Side-chain changes in a nanobody against ribosome-recycling factor

An arginine stood out on the helical face of ribosome-recycling factor from Katanobacteria, offering a binder both a positive charge to pair with and a long side chain to lie against.

Target sequence: MQVNDLSQKLALSLEYFISELTKIRTGRASSILVENIEVAAYGSKMKIKELGSISVPEPQVILISPWDKSLLSEIDKALRESTLGVNPITGSDTVKVVIPSLTEERRKEMVKVVSTKLEECRNSVRNIRQDAMKEIDKAFADKEIGEDEKFSSKDKVEEVVKDFSHRADETAEKKKDDILRV

Starting nanobody (VHH): DVQLVESGGGLVQPGGSLRLSCAASGFTIYLYAMGWFRQAPGKEREFIGAISPAGDKTYYAVSEKGRFTISRDNSKNTLYLQMNSLRPEDTAVYYCAAANPLSEDLSLPEGYEYWGQGTLVTVSS

A model of the two together, with the target as the first chain:
Amino acid sequence: MQVNDLSQKLALSLEYFISELTKIRTGRASSILVENIEVAAYGSKMKIKELGSISVPEPQVILISPWDKSLLSEIDKALRESTLGVNPITGSDTVKVVIPSLTEERRKEMVKVVSTKLEECRNSVRNIRQDAMKEIDKAFADKEIGEDEKFSSKDKVEEVVKDFSHRADETAEKKKDDILRV
Amino acid sequence: DVQLVESGGGLVQPGGSLRLSCAASGFTIYLYAMGWFRQAPGKEREFIGAISPAGDKTYYAVSEKGRFTISRDNSKNTLYLQMNSLRPEDTAVYYCAAANPLSEDLSLPEGYEYWGQGTLVTVSS
């Protein structure tokens, strides 16, 4: 069942590739930047996403609306102490975080990082494909499959890899566009 | 010609079980995180759960924890939802969906680019 095994390995490679791309900052606000920051609340540490709603009303603005307004100062403190390098603005009901913009030069550097991650993904896929092809050849040499089955299995491998390559390329282009959009 | 088609819906008694299927055509689901949603009459579409492309990670709405199981069979290009201990409040149209590649929140409908037409599940004695 090399085709099932192939699809599984490729799906895991896609998951890793996407996770690496999500680590690349676009310079725009996203709830993921703050949602897991721990805040001293109720005698414990709790994540911001557990304490209120998080919205992104503007491309550079994160708005945190705690369910318990007494937590506003602790949320402000946790954000200031975080690695985000931000100075939150605390209102009567909300904490506002303004994310600094990236320069055009930094955006181009980030685009090159995306291209590097894509090439790493392509190398992983190339190895997965080679292993699948080698196993098909072995099964034929061991007489476990016939010549027609060998060729049809190899065609299936190429189809699956081609679909993956298109998906990876599209994902990288979407990320590059995201980074370059002001 | 991308298509998602849900099946397996129908009438079931409270406490019963159903298994929903979502067959994909025109694309291969192993390249997508997949989600299940439902919509009862007069209500907004509700997240049930999602599953990673490889199927090694699953995410469920807190309210559905323990009763519903999402699985996928990438070789059959099919997504599944096993529903147990069904209640009348589970009556809804159930939708499968394929996520955008960089979706930040799989619990939100905005994170999905392809949707099925839905299958009706009715839980009634």

All structures and binding outcomes described here were predicted by computer, and none was measured. Residues are numbered sequentially along each chain, not by an antibody scheme.

That arginine, target Arg167, met Leu31 and Tyr32 of the binder's CDR1 loop and Pro101 and Glu113 of CDR3, while CDR2 lay around target Glu15. Each variant was made from and compared with the baseline, the best design up to that point.

1. Phenylalanine in place of Tyr30 in CDR1, with asparagine in place of Asp56 in CDR2, raised predicted affinity greatly. Phe30 gave up a hydrogen bond to the backbone of target Val160 but kept its ring against target Ser7, Leu10, Ala11 and Val160. Asp56 had held a negative charge near target Glu15, whereas neutral Asn56 hydrogen-bonded to it. Elsewhere, binder Thr28 gained a hydrogen bond to target Asp163, and binder Glu104 lost one to target Ser30. Relief of repulsion and a better match to a mostly nonpolar patch may both have contributed. This variant became the baseline.

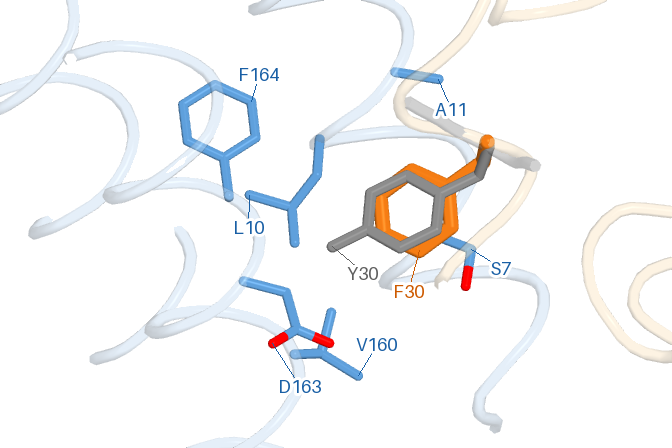
Phenylalanine (new, orange) in place of binder Tyr30 (old, gray), with target Ser7, Leu10, Ala11 and Val160 among the residues in blue. Dashes in these pictures mark polar contacts in a single prediction; the text counts only contacts that most of the models share.

2. With valine in place of Tyr32 in CDR1, predicted affinity fell sharply. The tyrosine had rested against target Arg167, and aromatic rings pair well with arginine's flat, charged end. Short, branched valine probably could not supply that surface, although no reliable model of the complex emerged to show it.

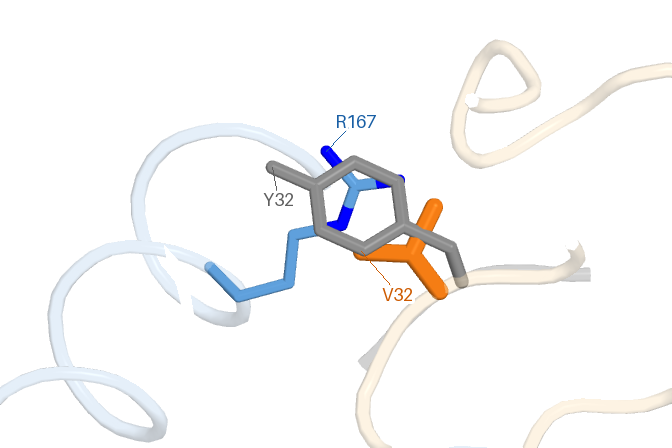
Valine in place of binder Tyr32, beside target Arg167.

3. Leucine in place of Phe30, together with arginine in place of Pro101 in CDR3, was expected to hurt badly. In the baseline, Phe30 covered the patch around target Leu10 and Val160, and Pro101 lay against target Arg167, Glu170 and Thr171. The variant could not be placed on the target with confidence, and this pair alone could not show which change was responsible.

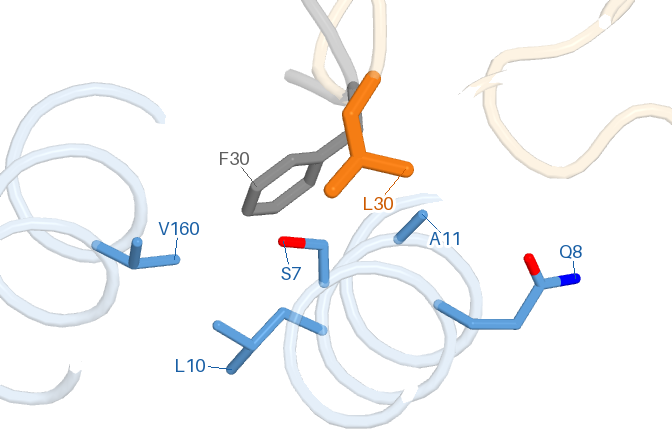
Leucine in place of binder Phe30, with target Ser7, Gln8, Leu10, Ala11 and Val160.

4. Tyrosine in place of Phe30 and leucine in place of Ser52 in CDR2 lowered predicted affinity steeply, leaving no trustworthy bound structure. Ser52 had hydrogen-bonded to target Glu15, which a leucine side chain cannot do. Since the starting design had formed an interface with Tyr30, the bulkier, nonpolar Leu52 was a reasonable suspect, but its effect was not isolated.

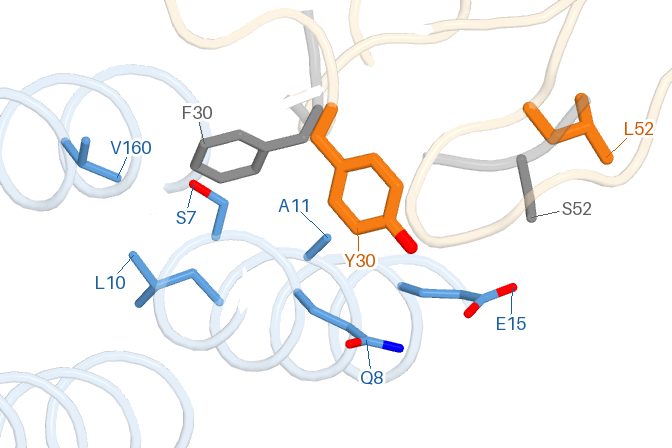
Tyrosine in place of binder Phe30 and leucine in place of Ser52, with target Ser7, Leu10, Ala11, Glu15 and Val160.

5. Isoleucine in place of Ala54 in CDR2 came with valine in place of Asn100 in CDR3, and predicted affinity fell. Ile54 touched target Ala11, Leu12 and Glu15 but lacked alanine's backbone hydrogen bonds to target Gln8 and Glu15. Binder Ser52 also lost its bond to Glu15. Position 100 only grazed target Arg167 before and after, so the likelier explanation was that the larger residue at 54 displaced CDR2.

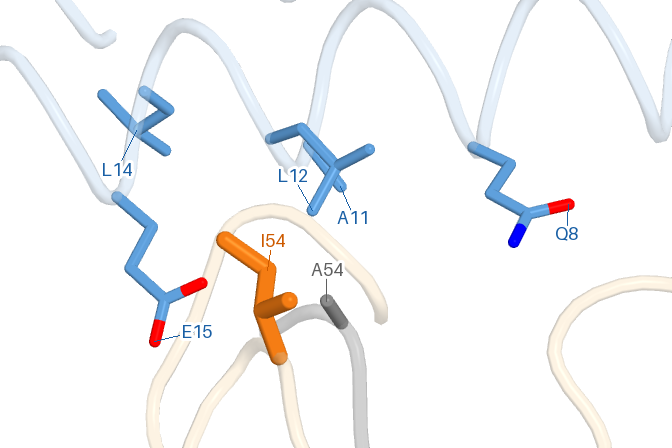
Isoleucine in place of binder Ala54, with target Gln8, Ala11, Leu12 and Glu15.

6. On its own, leucine in place of Phe30 caused a large fall in predicted affinity. No dependable binding arrangement was found, so this change was damaging even without the Arg101 of variant 3. Leucine is hydrophobic too, which suggested that the patch around target Leu10 and Val160 needed the size or flatness of a ring.

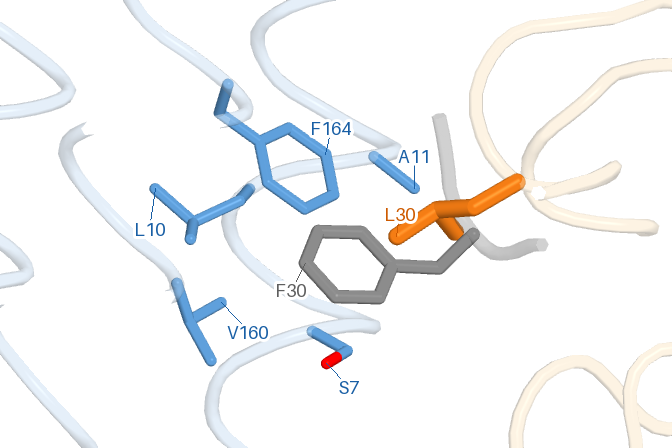
Leucine in place of binder Phe30, with target Ser7, Leu10, Ala11, Val160 and Phe164.

7. Arginine in place of Asn100 was expected to help. Like the asparagine, it made only marginal contact with target Arg167, while binder Leu102 lost its contact with target Leu21. These contacts did not explain the gain. Arg100 joined Phe30 and Asn56 in the baseline.

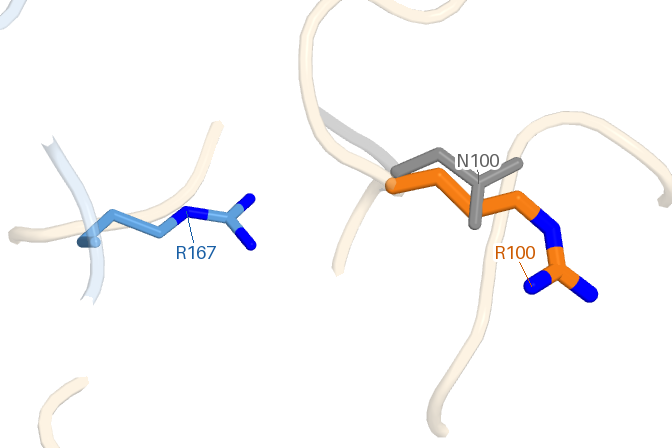
Arginine in place of binder Asn100, near target Arg167.

8. With glutamine in place of Phe30 and arginine in place of Lys57 in CDR2, predicted affinity fell far below the baseline, and the binder's position became uncertain. Lys57 had merely brushed target Glu15, and arginine preserved its charge. Trading the ring for a polar amide beside target Leu10 and Val160 seemed the more costly change, though the two were not separated.

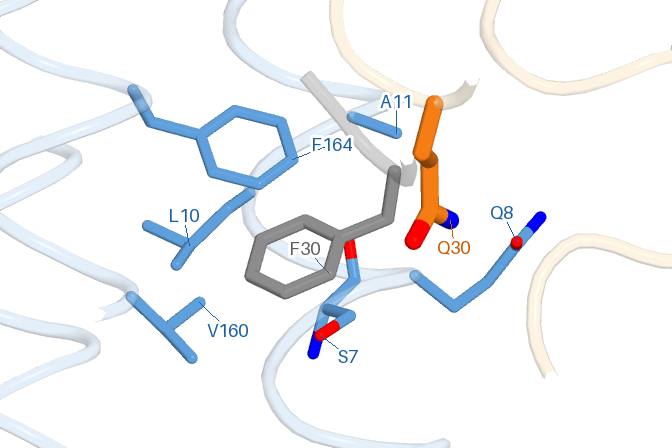
Glutamine in place of binder Phe30, with target Ser7, Leu10, Ala11 and Val160.

9. Tyrosine in place of Thr28 in CDR1 raised predicted affinity. Threonine had hydrogen-bonded to target Asp163. Tyrosine instead lay along target Lys156, Val160 and Asp163 and formed hydrogen bonds with Lys156 and Glu159. A long ring with a polar tip apparently suited this stretch of helix, where charged groups surrounded nonpolar surface. Tyr28 was carried into the baseline.

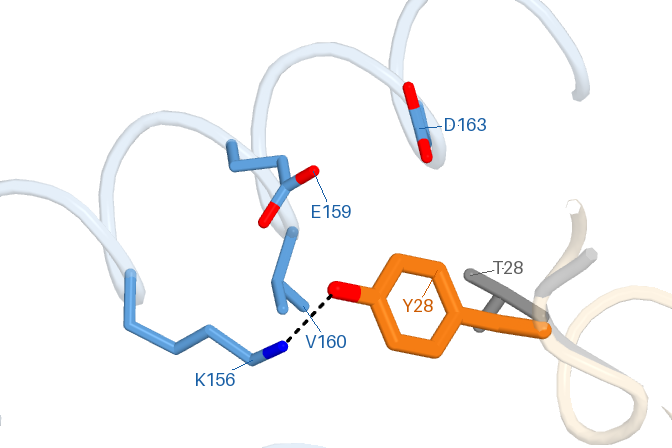
Tyrosine in place of binder Thr28, with target Lys156, Glu159, Val160 and Asp163.

10. Arginine in place of Pro101, this time alone, was expected to hurt. The arginine reached target Lys174 and formed a salt bridge with target Asp178, but gave up proline's contacts with Arg167, Glu170 and Thr171. Binder Leu102 traded target Lys174 and Lys175 for Leu14 and Arg167, and binder Glu113 lost its salt bridge to Arg167. Proline's rigidity had probably held CDR3 in a shape worth more than the new ion pair.

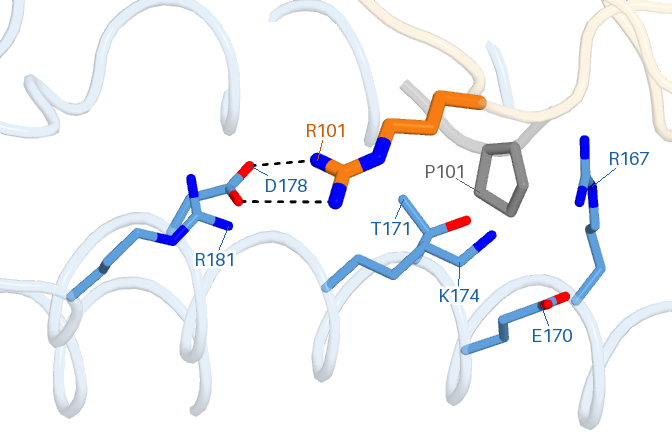
Arginine in place of binder Pro101, with target Arg167, Glu170, Thr171, Lys174 and Asp178.

11. Lysine in place of Phe30, combined with asparagine in place of Ser52, sent predicted affinity down sharply and gave no credible model of the complex. Lysine would have brought a charge to the largely nonpolar patch under the ring, and asparagine may have fitted target Glu15 less well than the small serine had. Either or both could have done the damage.

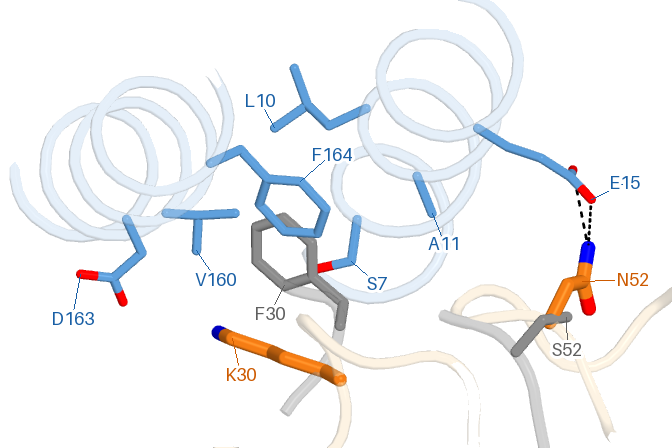
Lysine in place of binder Phe30 and asparagine in place of Ser52, with target Leu10, Ala11, Glu15 and Val160.

12. Threonine in place of Phe30 and aspartate in place of Ala99 in CDR3 were together expected to hurt severely. Asp99 kept the backbone hydrogen bond to target Arg167 and added a salt bridge with it. Thr30, however, reached only target Ser7, losing Leu10, Ala11 and Val160. Binder Ser52 and Pro53 also came away from target Glu15 and Leu14, respectively. These losses plausibly outweighed anything the charge pair offered.

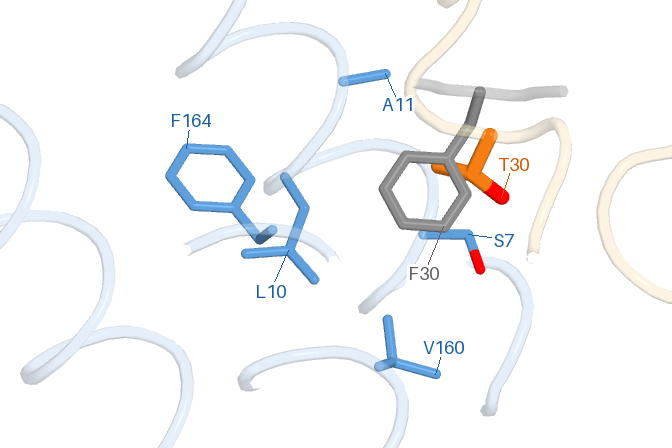
Threonine in place of binder Phe30, with target Ser7, Leu10, Ala11 and Val160.

13. With histidine in place of Gly55 in CDR2, predicted affinity fell. Glycine had bonded to target Glu15 through its backbone, whereas histidine used its side chain and also leaned on target Leu12. Meanwhile binder Ser52 lost its hold on Glu15, and binder Phe30 lost contact with target Ala11. Making room for a side chain here appeared to disturb the surrounding fit.

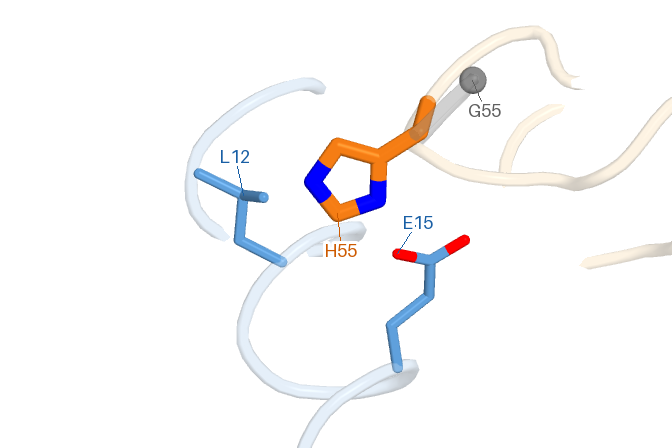
Histidine in place of binder Gly55, with target Leu12 and Glu15.

14. Isoleucine in place of Asn56 and glutamate in place of Arg100 left predicted affinity essentially unchanged. In this baseline Asn56 only skimmed target Leu12 and Glu15, and isoleucine settled against both. Glu100, like the arginine, stayed at the fringe of target Arg167, and it also grazed target Lys174. Both positions may have been tolerant, or opposing effects may have cancelled. Neither change was kept.

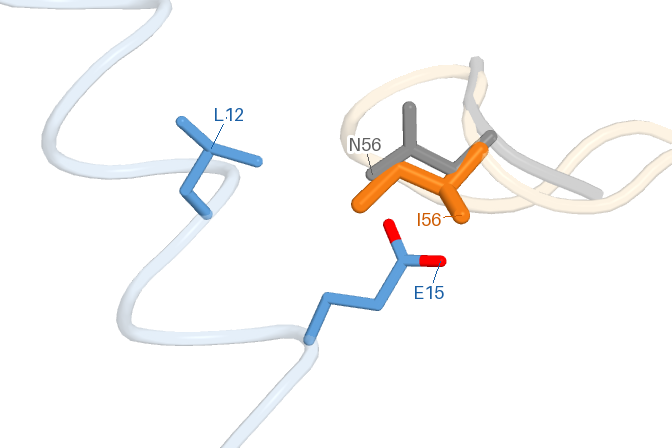
Isoleucine in place of binder Asn56, with target Leu12 and Glu15.

15. Arginine in place of Tyr32 lowered predicted affinity. The new side chain still lay against target Arg167, but now set one positive charge beside another. Binder Glu113 lost its salt bridge to Arg167, and binder Leu102 lost contact with target Ile18. Repulsion was a likely contributor, and the earlier result with valine suggested that losing the ring mattered too.

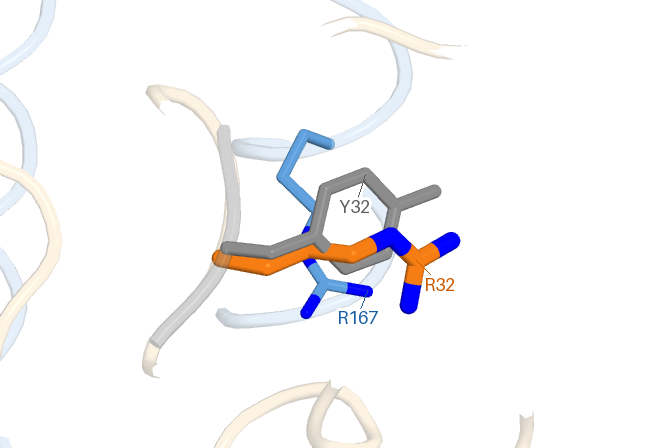
Arginine in place of binder Tyr32, beside target Arg167.

The best design was variant 9, which differed from the start by carrying Tyr28, Phe30, Asn56 and Arg100. Its predicted affinity was far higher than the starting design's, and its interface was modelled with confidence.

Final sequence: DVQLVESGGGLVQPGGSLRLSCAASGFYIFLYAMGWFRQAPGKEREFIGAISPAGNKTYYAVSEKGRFTISRDNSKNTLYLQMNSLRPEDTAVYYCAAARPLSEDLSLPEGYEYWGQGTLVTVSS

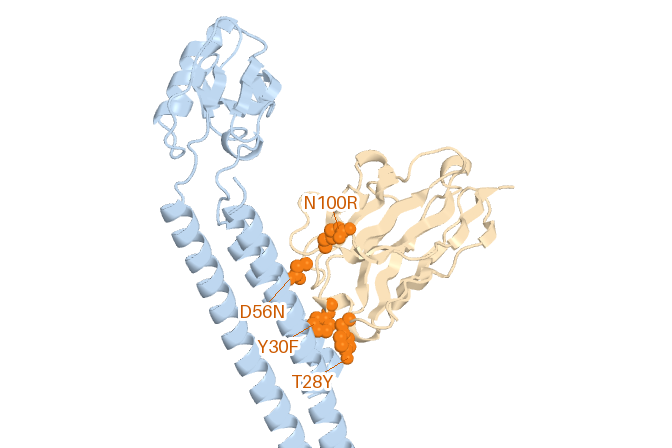
The whole final complex, with the target pale blue, the binder pale orange and the side chains that differ from the start as orange spheres.

Against this target, the predictions favored an aromatic CDR1: tyrosine at 28 reaching target Lys156 and Glu159, phenylalanine at 30 covering target Leu10, Ala11 and Val160, and tyrosine at 32 against target Arg167. In CDR2 they favored small residues, with Ser52, Ala54 and Gly55 hydrogen-bonding to target Glu15, and probably an uncharged side chain at 56. In CDR3 they favored proline at 101, in a loop that kept binder Glu113 paired with target Arg167. Arginine was preferred to asparagine at 100, without clear evidence that its charge was the reason.

The predictions argued against nonaromatic residues at binder position 30, extra bulk at 54 or 55, and like charges pressed against target Glu15 or Arg167. They also gave little reason to add a salt bridge or a larger side chain at the cost of the packing and hydrogen bonds already in place.